# Mutating a minibinder against a Limnobacter Hpt domain-containing protein

The target was an Hpt domain-containing protein from Limnobacter.

Target sequence: MLYDPTEALTRIDNDLELLKMLIGVYLNERETYAHRLTKAYSAADWVELGNAAHNVKGASATIGLEMVREIAETLEKTCRTAPNVPSDKDIQSFQFLYEKLMDRLKQCESAMNQWLSGH

Starting binder sequence: MARARRALDQFEPILDFLAPALRRRRERGGPESFVRDPINVIRDMLRNSAGSFSEAIRQAVEILLRLQ

Modelled complex:
Amino acid sequence: MLYDPTEALTRIDNDLELLKMLIGVYLNERETYAHRLTKAYSAADWVELGNAAHNVKGASATIGLEMVREIAETLEKTCRTAPNVPSDKDIQSFQFLYEKLMDRLKQCESAMNQWLSGH
Amino acid sequence: MARARRALDQFEPILDFLAPALRRRRERGGPESFVRDPINVIRDMLRNSAGSFSEAIRQAVEILLRLQ
């Protein structure tokens, strides 16, 4: 999975050092993102799961981490459009997207470190 | 002013990204390192077109990274 922050860099006037610092913040916060998601999912709190996904989406977008942002957006939308009493199919979708997002959160560190080593 | 508003629009997503981490650090202590709410200081600088937006954001990020 590749990390390409080219578009994110243009939004901050190509300030490479600032982007590197923002990546550092993201990596330091990653465990907090994962914990909030797991807590919501384990409690079957689908509204909170959508809110946690929204936060991850925004943070990932800021540093151009598309591999995480896209799944976070999908999970957020899925949670927000489901009925108040979700169907079994809705819950299966929450589970699939939650697990995929958690996996992408684990994978993103190596992708970002690989980018950092070449810049 | 249009310049100040454009700068605020450019950096508002970064401030939104930093805010939860900065608030969490403030809650954990370090009263001298958080005498002021860093996000509100940055917003005031952006609103008043004072100083470098990049430098204010760098200072906020340096506070966060010091926790590591």

Every structure and effect described here was predicted by a structural model, and none has been verified by experiment.

## Design 1: I57T

The mutation I57T, in helix 4 of the binder, was computed to be unfavorable. Isoleucine had rested against target L18, and threonine still reached it, although binder L65 lost contact with target G24. A smaller side chain bearing a hydroxyl was probably a poorer partner for the leucine. The starting design remained the incumbent.

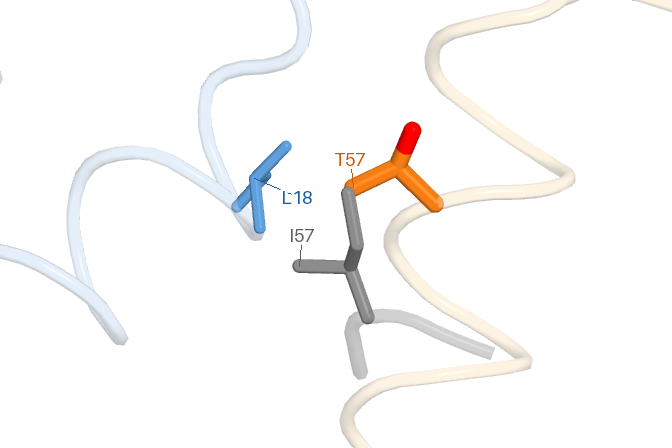
I57T beside target L18, with the old side chain in gray, the new one in orange and target residues in blue. Throughout, dashed lines are the polar contacts of just the one model drawn; the discussion ignores those that don't recur across predictions.

## Design 2: R58K

R58K, also in helix 4, was superior by the score and became the incumbent. Arginine had only packed against target M21. Lysine kept that contact, added packing with target E17 and L18, and formed salt bridges to target D15 and E17, while binder I57 slipped away from L18. Lysine seemed well matched to this mixed patch, with methylenes to lie on the hydrophobic residues and a compact amine to meet both carboxylates.

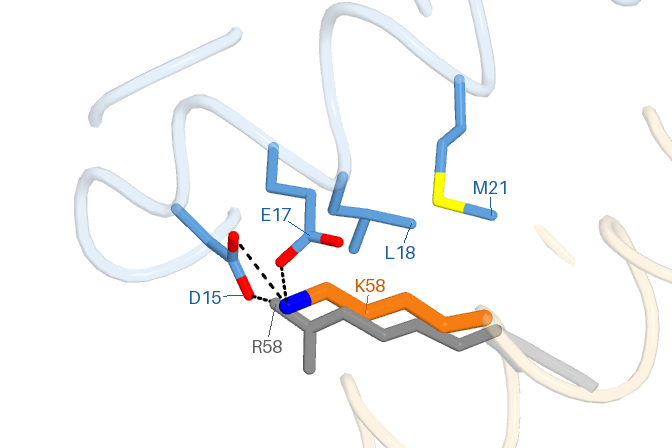
R58K with target D15, E17, L18 and M21.

## Design 3: R24E

Reversing a charge in binder helix 1 with R24E gave a design inferior by the score. The arginine had formed a salt bridge with target E29, whereas glutamate, presumably repelled by that acid, found no lasting partner. Binder R25 took over the bridge and binder Q68 met target N28, but these apparently did not make up the loss. R24 was retained.

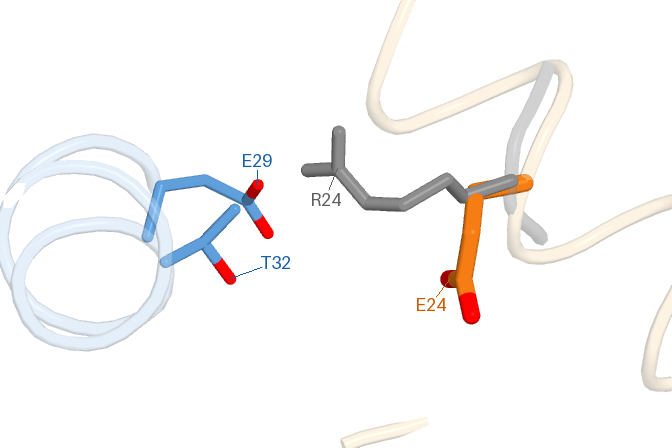
R24E with target E29 and T32.

## Design 4: P13Q

P13Q, in helix 1, was computed to be about neutral. Proline had only grazed target T62, and the longer glutamine packed against it. Meanwhile binder Q10 gave up its hydrogen bonds to target D13 and the backbone of target R11, in exchange for a different hydrogen bond to R11 and packing with R11 and I12. Gains and losses may have cancelled, and the incumbent stood.

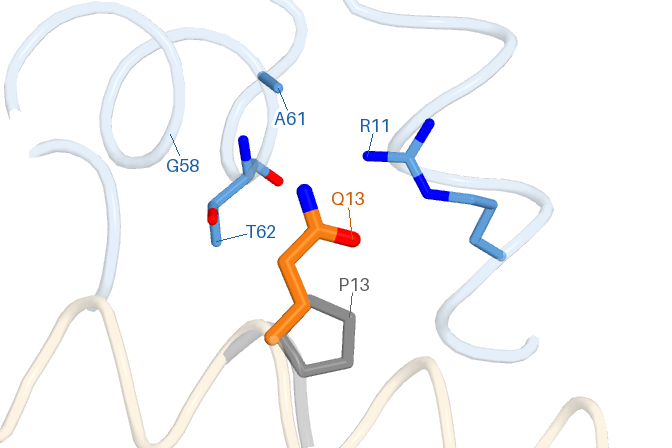
P13Q with target R11, G58, A61 and T62.

## Design 5: S54T

The score was essentially unchanged by S54T in helix 4. Serine and threonine both sat at the fringe of target D15 and L18, so the extra methyl group found little to do. Elsewhere, binder R24 picked up a contact with target T32. The mutation was not adopted here.

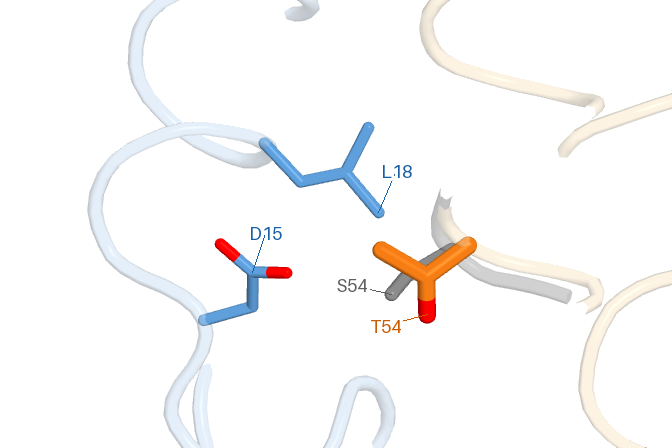
S54T near target D15 and L18.

## Design 6: L64I

L64I, near the end of helix 4, was computed to be favorable. Both isomers packed against target V25, so the contacts at this position did not explain the gain. The β-branched isoleucine may have seated the binder a little differently, since binder R24 now reached target T32 and binder L65 reached target N28. The new incumbent carried R58K and L64I.

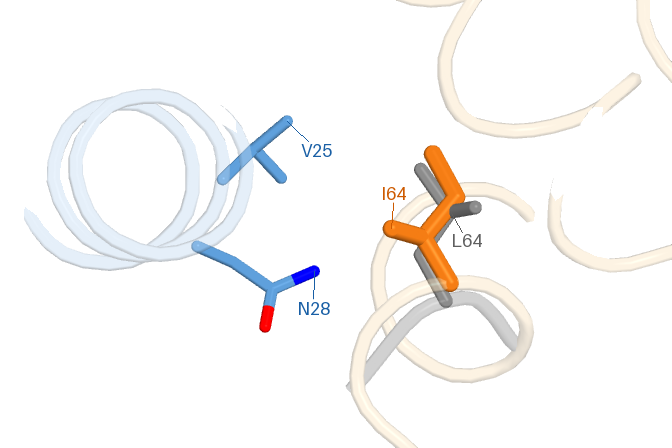
L64I with target V25 and N28.

## Design 7: Q10D

With Q10D in helix 1, the design was inferior by the score. Glutamine had hydrogen-bonded to target D13 and to the backbone of target R11. Aspartate held neither, plausibly because it is shorter, lacks the amide donor and shares the charge of D13. Binder I57 regained its contact with target L18, but the incumbent was unchanged.

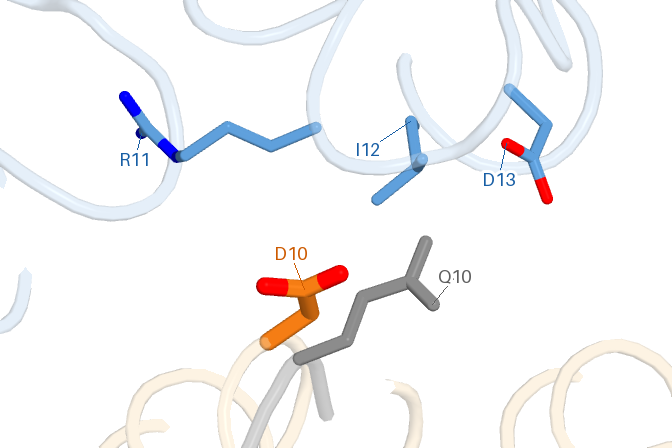
Q10D with target R11, I12 and D13.

## Design 8: L65E

L65E, in helix 4, was computed to be strongly unfavorable and was discarded. Leucine had covered target G24, V25 and N28, while glutamate made no persistent contact. Binder Q10 also lost its hydrogen bond to target D13, although binder I57 returned to target L18. The largely nonpolar surface around V25 probably offered a carboxylate nothing in return for shedding its water.

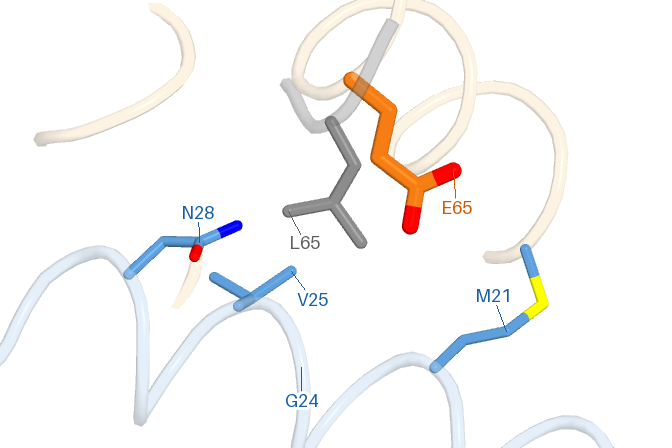
L65E with target M21, G24, V25 and N28.

## Design 9: A4D, Q10D and P38A

Together, A4D, Q10D and P38A were inferior to the incumbent by the score and were not kept. Binder positions 4, in a loop, and 38, in helix 3, had no stable target contacts before or after. D10 merely brushed target R11 in place of the glutamine's hydrogen bonds, and binder L65 lost target N28. The result resembled Q10D alone, though the other two mutations could also have contributed.

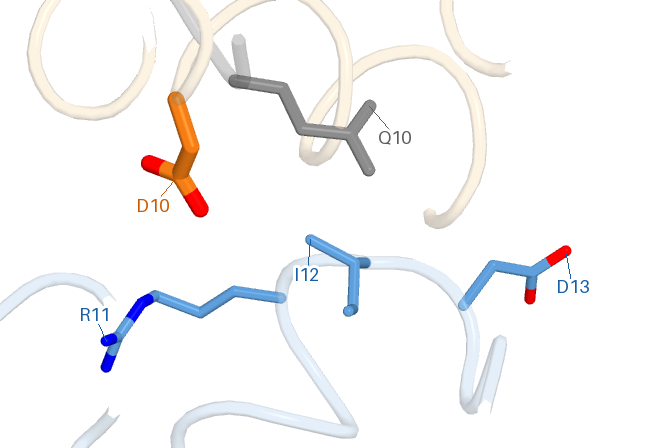
Q10D with target R11, I12 and D13.

## Design 10: Q10D, R26G and S54T

The combination of Q10D, R26G and S54T was computed to be strongly favorable, and all three joined R58K and L64I in the incumbent. T54 now packed against target I12 and L18, where serine had only skirted D15 and L18. D10 again lost the glutamine's hydrogen bonds, but R6, in a binder loop, took over the bond to the backbone of target R11. Position 26, in helix 1, made no lasting target contact as either arginine or glycine.

Elsewhere, binder I57 regained target L18, binder I14 and L65 lost target L22 and N28 respectively, and binder E55 came close to the like-charged target D15. No single mutation could be credited. On earlier incumbents Q10D had been unfavorable and S54T neutral, and R26G was never tried alone. The mutations may have acted together to settle the binder against the target's R11 to D15 segment.

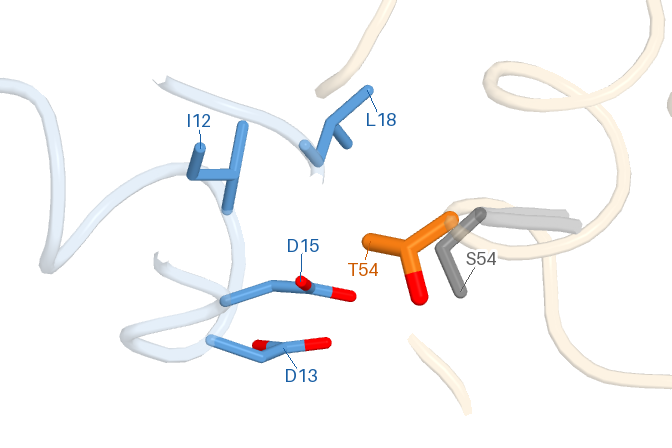
S54T with target I12, D13, D15 and L18.

## Design 11: P20I, E55Y and K58R

Introducing P20I, E55Y and K58R at once was computed to be unfavorable, so the incumbent stayed. In helix 4, Y55 removed the like-charge approach to target D15 but made no lasting contact of its own. R58 kept the salt bridge to D15, yet lost the lysine's bridge to target E17 and its packing on E17, L18 and M21. In helix 1, I20 stayed peripheral, grazing target N55 as well as E29.

Binder I14, V61 and L65 gained packing, while binder R6 lost its hydrogen bond to the target R11 backbone and binder L18 left target V25. The depleted contacts at position 58 were a plausible cause, but this design could not separate the three mutations.

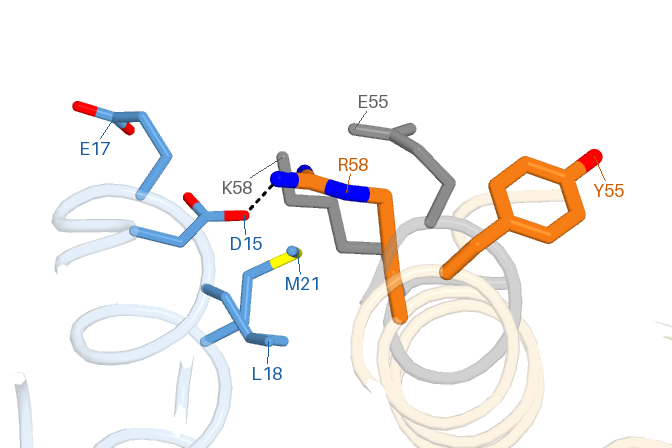
K58R and E55Y with target D15, E17, L18 and M21.

## Design 12: I57R

I57R was far inferior by the score and was dropped. Isoleucine had packed against target L18, whereas arginine lay against target I12 and the binder shifted its pose. Binder R6 lost its hydrogen bond to target R11 and its salt bridge to target D13, and binder T54 lost I12. New packing on target L22 and M21 did not rescue the design. Taken with I57T, this suggested that the position needed a compact hydrophobic side chain.

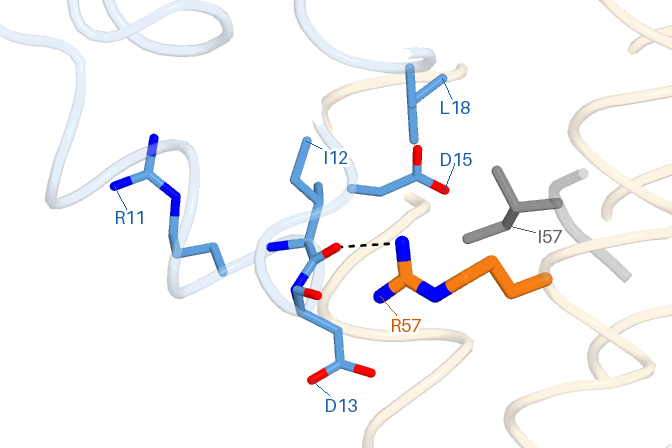
I57R with target R11, I12, D13, D15 and L18, the old binder superimposed on the new pose.

## Design 13: L65E

Applied to the current incumbent, L65E was again computed to be strongly unfavorable and was not retained. Leucine now packed only against target V25, and glutamate lost even that. The salt bridge from binder R6 to target D13 also disappeared, as did the close approach of binder E55 to target D15. A large penalty in two backgrounds argued that hydrophobic cover mattered here, however modest the contact looked.

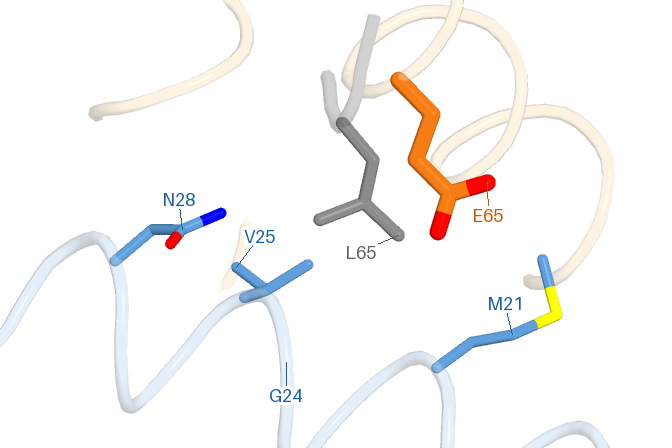
L65E with target M21, G24, V25 and N28.

## Design 14: K58R

On its own, the reversion K58R was inferior by the score, and lysine stayed. Arginine preserved the salt bridge to target D15 and packing on target L18, but lost target E17 and M21. Binder P13 and D16 gained contacts with target G58, H54 and N55, while binder R6 lost its polar links to target R11 and D13 and binder L18 lost target V25. As in design 2, positive charge alone seemed insufficient, and the slimmer lysine appeared to fit better.

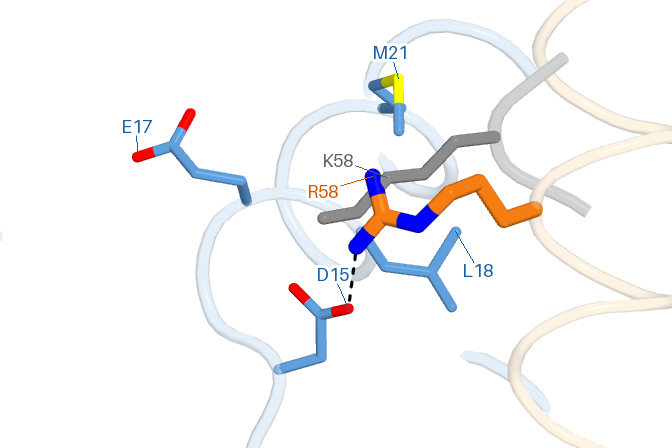
K58R with target D15, E17, L18 and M21.

## Design 15: P20T

P20T, in helix 1, was computed to be strongly unfavorable and was set aside. Proline had scarcely reached target E29, and threonine only skimmed E29 and target N55, so local contacts did not explain so large an effect. Binder R24 gained a hydrogen bond to the backbone of target N28, while binder R6 lost its bond to the target R11 backbone and binder L18 lost target V25. Those same losses had accompanied P20I in design 11, so the proline may have helped shape helix 1 for docking.

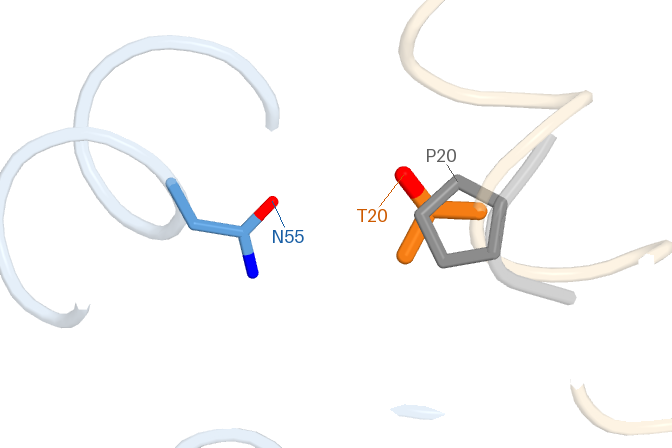
P20T near target N55.

## Design 16: R6E

The loop mutation R6E proved inferior by the score, leaving the incumbent in place. Arginine had packed against target R11, hydrogen-bonded to its backbone and formed a salt bridge with target D13. Glutamate kept none of these, as would be expected for a side chain unable to donate that hydrogen bond and carrying the same charge as D13.

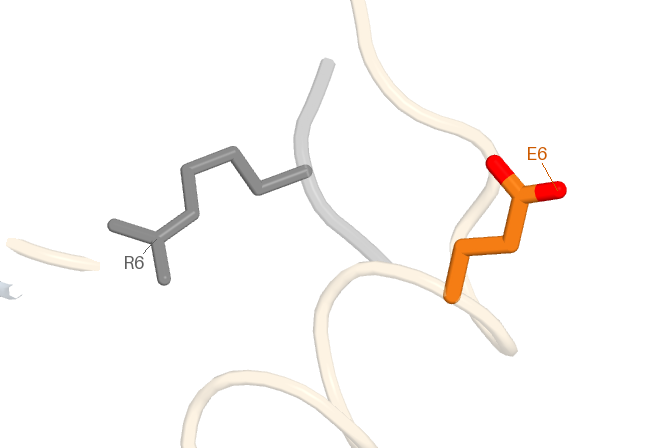
R6E, with the old binder superimposed on the new pose and no target residue near enough to be drawn.

## The best design and what the target wants

The best design was design 10, carrying Q10D, R26G, S54T, R58K and L64I. It was far superior to the start by the score, and its interface was predicted with confidence.

Final binder sequence: MARARRALDDFEPILDFLAPALRRRGERGGPESFVRDPINVIRDMLRNSAGSFTEAIKQAVEIILRLQ

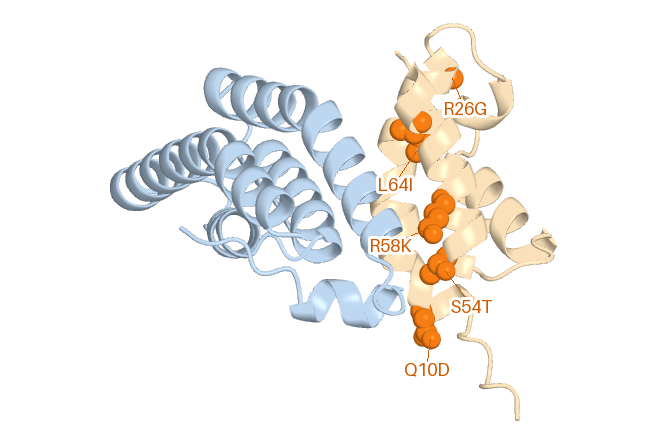
The final complex, with the target in pale blue, the binder in pale orange and the side chains that differ from the start as orange spheres.

The predictions favored a hydrophobic center built from binder helices 1 and 4. Binder F17, never mutated, lay against target L22, V25, Y26, A59 and T62. Binder L18, I64 and L65 covered target V25, binder V61 met target M21, and binder T54 and I57 met target L18, with T54 also reaching target I12. Isoleucine was preferred to leucine at position 64, and to threonine or arginine at 57.

Around that center, the predictions favored positive side chains facing the target's acids: binder R6 at D13 and the R11 backbone, binder R24 at E29, and lysine rather than arginine at binder position 58, bridging D15 and E17. They argued against glutamate at binder positions 6, 24 and especially 65, arginine at 57, and threonine in place of P20. Aspartate at position 10 was favorable only alongside R26G and S54T, so those three are best carried together.